# Fitting a Nanobody to a Charged Helical Surface

A surface rich in both acidic and basic side chains poses a chemical problem: a binder must compensate for the water it strips from those charges while also fitting the nonpolar patches between them. Our site, on a four helix bundle protein from a Phycisphaeraceae bacterium, mixes aspartates and arginines with alanines, glycines and a leucine. The binder is a nanobody (VHH). All structures and binding outcomes here are computed rather than measured.

Target sequence: MPLDASYKKLPACRTSMRLASAVYALTRHFPDDEKSGLSATLKRSAAALPTRLAESHQAADPDGSARAIDGAQTALRELGAYLDVAQRLRMTSRWRFRAARRQADKLADRLGAMVDRLSEADAERIS

Starting nanobody: QVQLVESGGGLVQAGGSLRLSCAASGSSLSGYRAGWYRQAPGKERELVAAISSDGIPKYADSVKGRFTISRDNAKNTVYLQMNSLKPEDTAVYYCNFRRYRVTGSSIEAYEYWGKGTPVTVSS

Predicted structure:
Amino acid sequence: MPLDASYKKLPACRTSMRLASAVYALTRHFPDDEKSGLSATLKRSAAALPTRLAESHQAADPDGSARAIDGAQTALRELGAYLDVAQRLRMTSRWRFRAARRQADKLADRLGAMVDRLSEADAERIS
Amino acid sequence: QVQLVESGGGLVQAGGSLRLSCAASGSSLSGYRAGWYRQAPGKERELVAAISSDGIPKYADSVKGRFTISRDNAKNTVYLQMNSLKPEDTAVYYCNFRRYRVTGSSIEAYEYWGKGTPVTVSS
Repeated sequence: MPLDASYKKLPACRTSMRLASAVYALTRHFPDDEKSGLSATLKRSAAALPTRLAESHQAADPDGSARAIDGAQTALRELGAYLDVAQRLRMTSRWRFRAARRQADKLADRLGAMVDRLSEADAERIS
Repeated sequence: QVQLVESGGGLVQAGGSLRLSCAASGSSLSGYRAGWYRQAPGKERELVAAISSDGIPKYADSVKGRFTISRDNAKNTVYLQMNSLKPEDTAVYYCNFRRYRVTGSSIEAYEYWGKGTPVTVSS
């Protein structure tokens, strides 16, 4: 089944798209000799996030949703590591990283909220 | 050092209204998700309402339509307007601010809790 277009309106999905856009914009400022290495890795890592969130939206049960959200958090941690490496290596000026880092933090907040909702659903079923 | 102080709780008759406030001091929390939790005697603490840093609210099913969360970032304050109160709403209400930051290969949580404000709804 193709991705349901309605998932693209979810706040986490919109944030993940903005994060990917910010990463693509950021990497255009990297030195040319890094375009195939760290730049490609950053872009690939950021582009994986919307897919993980689509999986969460389409999951039939709470366990499937939890696994997809965990996958998105793992991908976000990996992206964070690559952003940190790129900044420490001074691939471009520190200011240019701000947009991507802001969107990454926003996505972390949204994923945390999604996890909280799943935990509440489990508690309500038991009580 | 950040401190959260809840106010606005108390005793109210069923059907009545209360407005809880939670003021933060020591630092701006405008980038944080804010939330209200409650804990009745002998029960686990549960989320009542949350509002994202950009103003998107979410509610527990038991309070939807009766409670409204809002925030005023200039005053570093989050509010919970509680209407049509029921005896089941009796609890200690706590405010919470939480933010995640992506640092290297980690997602780190930063959060603060208030001390709680009791709410009693009598029939």

Residues are numbered sequentially along each chain, without an antibody numbering scheme. Each variant makes one replacement in the reference, meaning the best design so far, and is judged against it.

## CDR3 across the target helices

The first variant changes I to N at position 107 of the binder's CDR3, where isoleucine rests against target Q73, L76 and R77. Judged against the reference, this replacement confers diminished predicted binding. No reliable bound arrangement emerges, so the new contacts are unknown. A polar amide is probably a poor partner for leucine and the hydrocarbon stem of arginine. I107 stays.

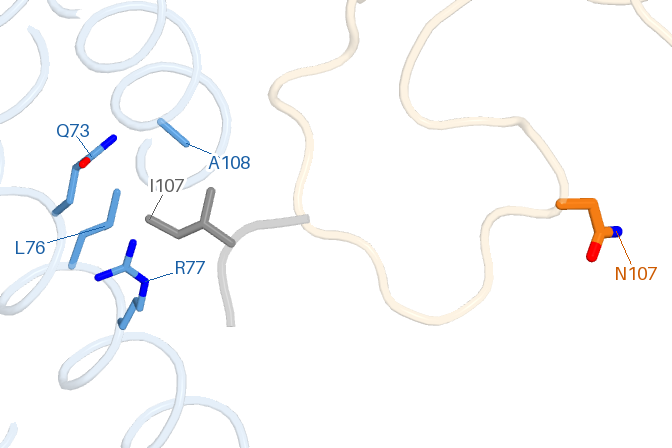
I to N at position 107 is laid onto the reference pose, with the old side chain gray, the new one orange, and target Q73, L76, R77 and A108 blue. Here and below, any dashes link polar atoms that lie close in one sampled model; the text counts only contacts that most of the models share.

Next door, S106 only grazes target R77. The binder is changed from S to G at position 106, and what follows for modelled binding is impairment. The variant cannot be placed on the target with confidence. With so little contact to lose, the cost may come from glycine making the loop more flexible. Serine is retained.

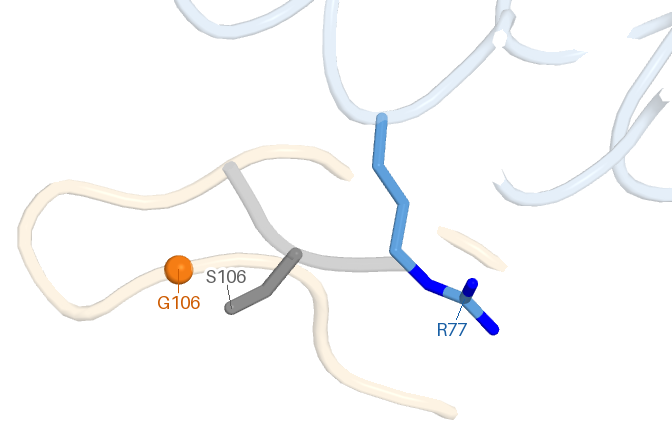
S to G at position 106 is laid onto the reference pose beside target R77.

Binder Y100 lies against target A108, D109 and G112, and its backbone hydrogen bonds to D109. Changing Y to D at position 100 is predicted to enhance affinity greatly, and this variant becomes the reference.

The aspartate keeps the A108 contact and the backbone hydrogen bond, although it puts a negative charge near target D109. The binder also shifts, and its CDR1 residue R33 gains a salt bridge with D109, a hydrogen bond to that residue's backbone, and packing against G112. Removing the bulky ring plausibly lets R33 reach the helix, outweighing the repulsion between the aspartates. A replacement can thus matter through contacts made by another loop.

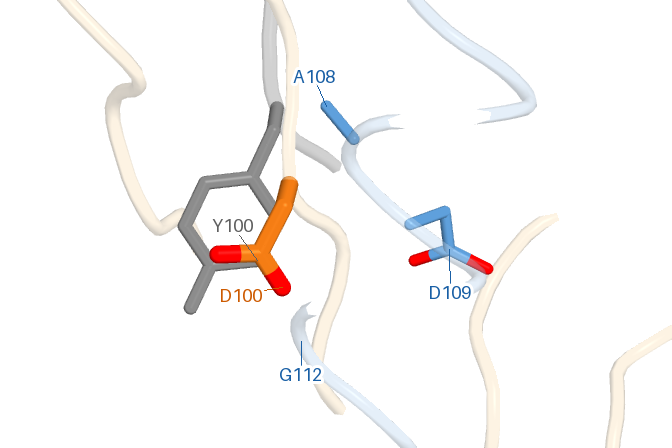
Y to D at position 100 is shown with target A108, D109 and G112.

## CDR1 and CDR2

In the new reference, binder R33 forms salt bridges with target D109 and D116, hydrogen bonds to the D109 backbone, and lies over G112 and A113. The variant with R to K at position 33 shows greatly reduced predicted binding. Its placement is uncertain. Lysine preserves the charge, so the likely need is for arginine's reach and its flat guanidinium group, which donates hydrogen bonds in several directions.

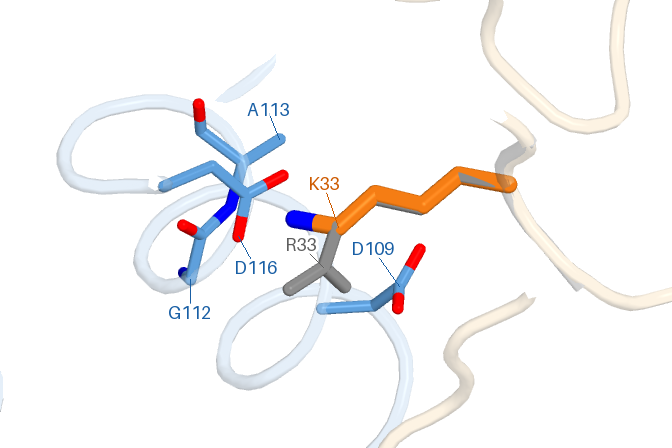
R to K at position 33 is laid onto the reference pose with target D109, G112, A113 and D116.

In CDR2, S52 makes no consistent contact with the target. The computed outcome of S to N at position 52 is a large loss of binding. There is no dependable model of the complex, and the contacts do not explain the result.

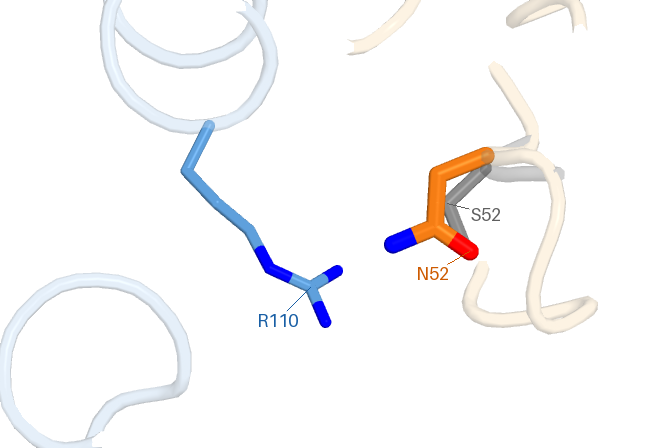
S to N at position 52 is laid onto the reference pose near target R110.

In the same loop, I56 brushes target P11. The predicted verdict on I to Y at position 56 is essentially unchanged binding. Tyrosine finds no lasting partner, suggesting that this position has room for a ring but gains nothing from it. The reference keeps I56.

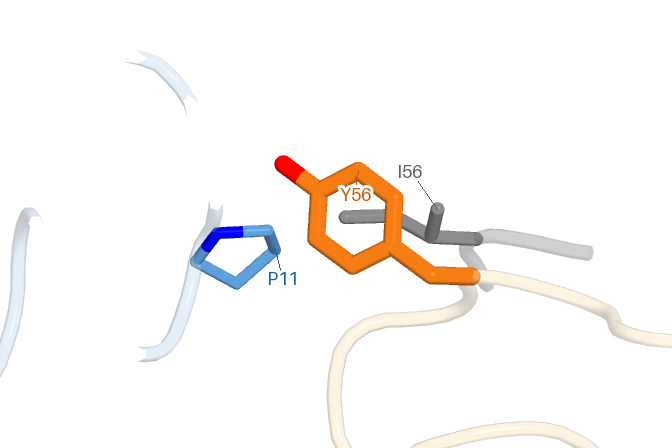
I to Y at position 56 is shown near target P11.

## The CDR3 segment beside target R77

Binder S105 makes light contact with target R77 and A81. Judged against the reference, S to P at position 105 confers sharply diminished predicted binding. No trustworthy pose results. Proline restricts the backbone and removes its amide hydrogen, either of which could disturb the shape of the loop.

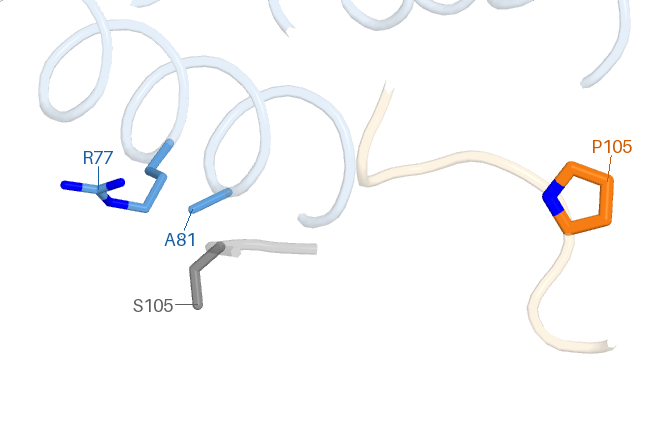
S to P at position 105 is laid onto the reference pose beside target R77 and A81.

Binder I107 now sits against target A108 as well as Q73, L76 and R77. The binder is changed from I to V at position 107, and what follows for modelled binding is severe impairment. The new contacts cannot be assigned reliably. Valine is also hydrophobic and branched at the beta carbon, but it is one carbon smaller and may fail to fill the space.

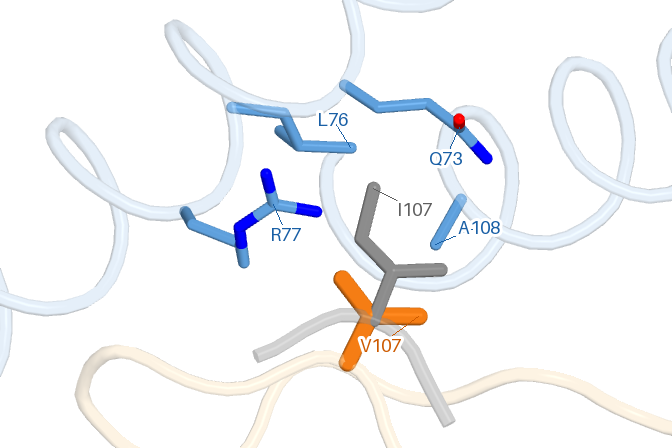
I to V at position 107 is shown with target Q73, L76, R77 and A108.

Binder S106 still only skims target R77. Compared with the reference, S to Y at position 106 is predicted to preserve affinity. Tyrosine touches R77 just as lightly. Elsewhere, binder G104 gains a backbone hydrogen bond with target A81, while I107 loses its packing against target A108, changes that may offset each other. Position 106 seems to tolerate added bulk better than glycine's flexibility. The tyrosine is not carried forward.

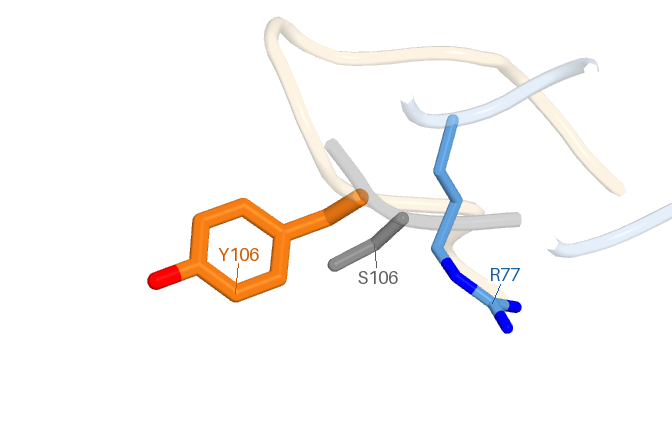
S to Y at position 106 is shown beside target R77.

## CDR1 at target D109 and D116

We return to binder R33, which spans target D109 and D116 across G112 and A113. The variant with R to T at position 33 shows much weaker predicted binding, with no well-defined placement. Threonine is short and neutral and cannot form those salt bridges. Together with the lysine result, this suggests that the site needs arginine's particular combination of charge and geometry.

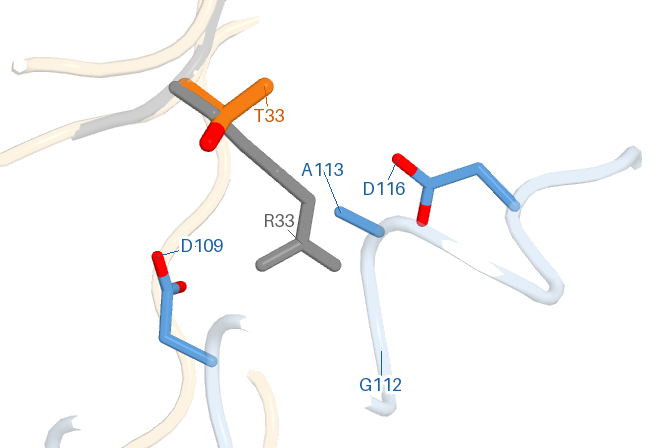
R to T at position 33 is laid onto the reference pose with target D109, G112, A113 and D116.

## Along the CDR3 loop

The next replacement is I to L at position 107, where the binder meets target Q73, L76, R77 and A108. The computed outcome is a large loss of binding. The binder shifts, and leucine retains only a glancing contact with R77. Leucine and isoleucine have the same atoms but branch at different carbons. Since asparagine and valine also fare worse, this patch appears to select for shape as well as hydrophobicity.

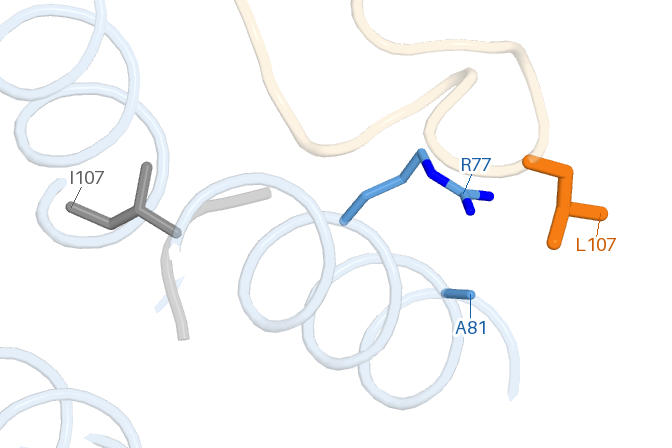
I to L at position 107 is shown with target R77 and A81, with the reference binder laid onto the new pose.

Binder G104 lies lightly against target R77, G80, A81 and D84. The predicted verdict on G to Q at position 104 is greatly reduced binding. The bound arrangement is unresolved. The loop may pass too close to the helix to admit a long side chain, or it may need backbone angles that favor glycine.

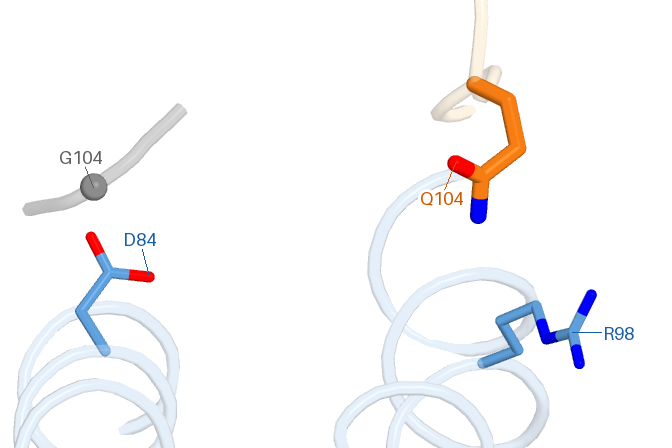
G to Q at position 104 is laid onto the reference pose with D84 and R98, both of the target.

Binder R99 has only marginal contact with target D109. Judged against the reference, R to E at position 99 confers greatly diminished predicted binding, and no convincing complex emerges. Reversing the charge probably adds repulsion near target D109 and the binder's own D100. Charges can influence one another without close packing.

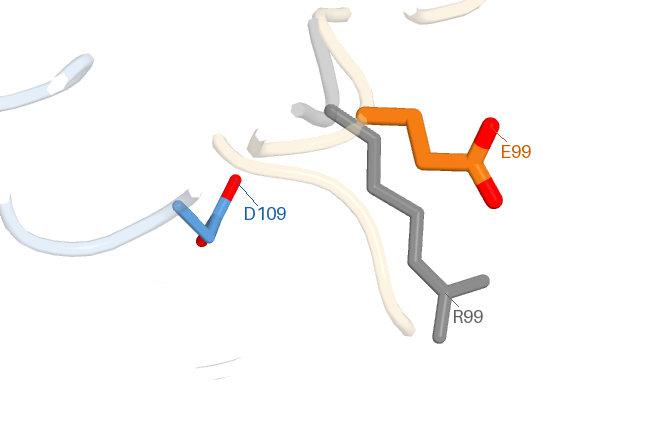
R to E at position 99 is laid onto the reference pose near target D109.

## CDR2 beside target R117

Binder K58 has no persistent target contact in the current reference. The binder is changed from K to N at position 58, and what follows for modelled binding is enhancement. This variant, carrying both D100 and N58, becomes the reference.

N58 settles against target R117, as does the binder's framework residue L47. Binder I56 gains packing against target P11, and G104 gains the backbone hydrogen bond with target A81, while I107 loses its contact with target A108. In the starting design, K58 lies close to the similarly charged R117, so a reasonable inference is that a neutral side chain lets this edge approach with less repulsion.

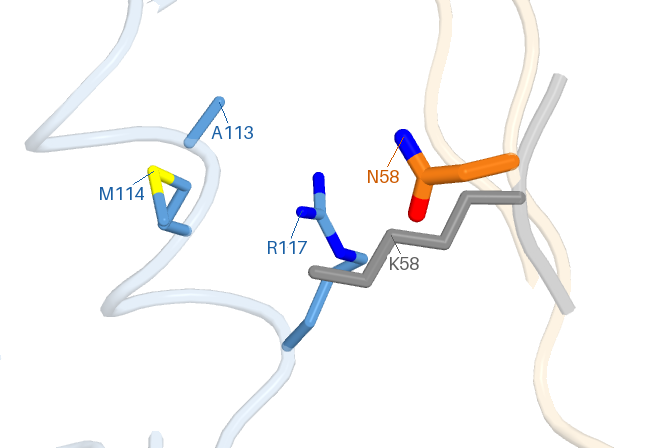
K to N at position 58 is shown with target A113, M114 and R117.

## CDR3 near target A81 and A108

We now test S to P at position 105 in the new reference, where the serine still grazes target R77 and A81. The replacement is predicted to reduce affinity greatly, again leaving the pose in doubt. The same result in both backgrounds supports the idea that proline conflicts with the loop's own conformation.

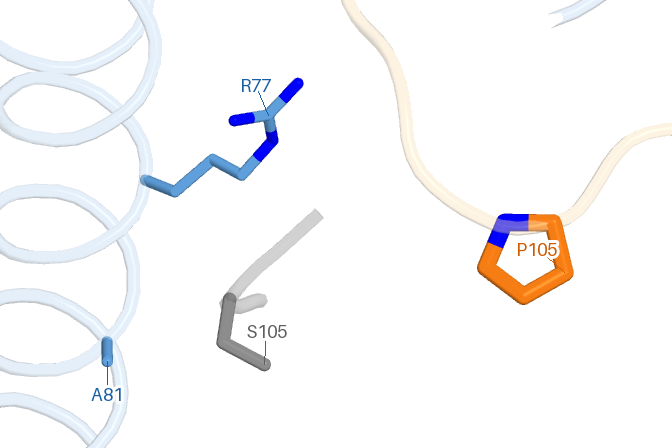
S to P at position 105 is laid onto the reference pose with target R77 and A81.

Binder D100 rests against target A108 and hydrogen bonds through its backbone to D109, whose negative charge lies close to its own. The variant with D to L at position 100 shows greatly reduced predicted binding and cannot be positioned reliably. Removing a like-charge pair is evidently not enough. Both tyrosine and leucine fare much worse than aspartate, perhaps because they crowd binder R33, or because the acid helps organize nearby binder arginines. D100 stays.

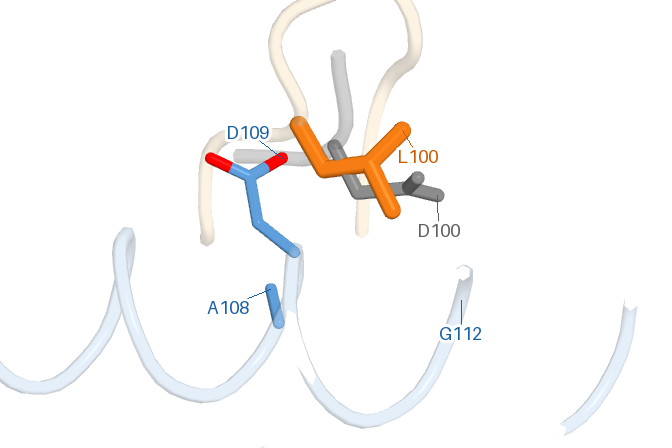
D to L at position 100 is laid out with target A108, D109 and G112.

## CDR2 near target R110

Binder S52 now makes faint contact with target R110. The computed outcome of S to N at position 52 in this reference is a large loss of binding. Asparagine touches R110 just as faintly, but the binder shifts. Its L47 loses contact with target R117, its I56 leaves target P11, and its D61 comes near the similarly charged target E124. Both tests of this replacement suggest that the small serine helps CDR2 seat itself.

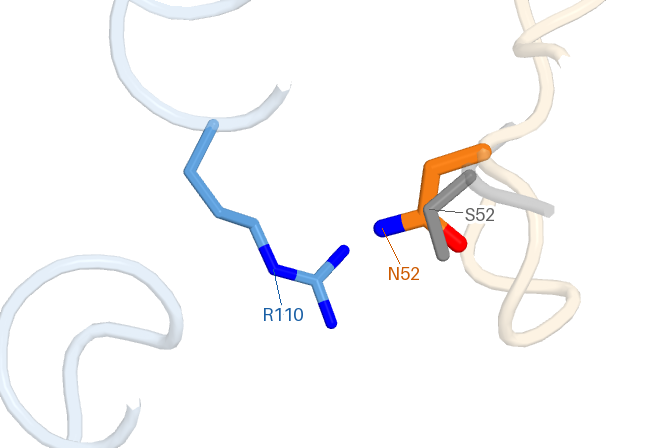
S to N at position 52 is shown near target R110.

## The interface as a whole

The best design carries Y to D at position 100 and K to N at position 58. It is predicted to bind far better than the starting nanobody, with moderate confidence in the modelled interface.

Final nanobody: QVQLVESGGGLVQAGGSLRLSCAASGSSLSGYRAGWYRQAPGKERELVAAISSDGIPNYADSVKGRFTISRDNAKNTVYLQMNSLKPEDTAVYYCNFRRDRVTGSSIEAYEYWGKGTPVTVSS

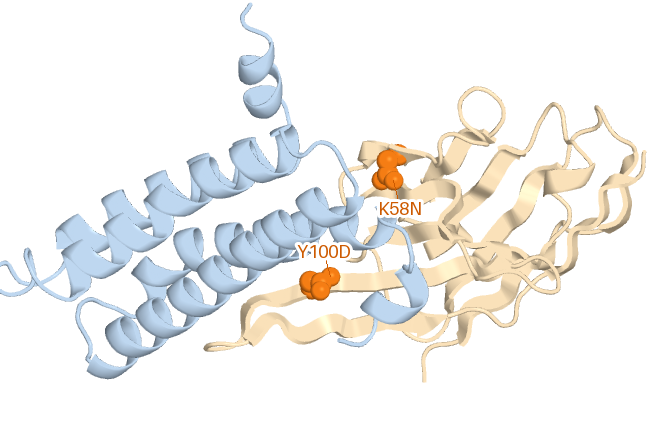
The whole final complex shows the target in pale blue and the binder in pale orange, with side chains that differ from the start as orange spheres.

The predictions favor arginine at binder position 33, reaching target D109 and D116, and isoleucine at 107, fitted against target Q73, L76 and R77. They also favor a short aspartate at 100 and a neutral asparagine at 58, beside target R117.

Other modelled contacts go untested by replacement. Binder D54, R98 and R101 form salt bridges with target R110, D116 and D105, respectively. Binder V102 nestles against target L76 and A104, and binder L47 against target D116 and R117.

Around these contacts, the predictions favor keeping glycine at binder position 104, serine at 52 and 105, and arginine at 99. Tyrosine is tolerated at 56 and 106 without benefit. They disfavor proline at 105, glycine at 106, an acid at 99, bulky hydrophobic groups at 100, and even the conservative substitutes lysine at 33 and valine or leucine at 107. In these models, the target rewards complementary charge and hydrophobic packing when the side chains also have the reach and shape to fit its helices.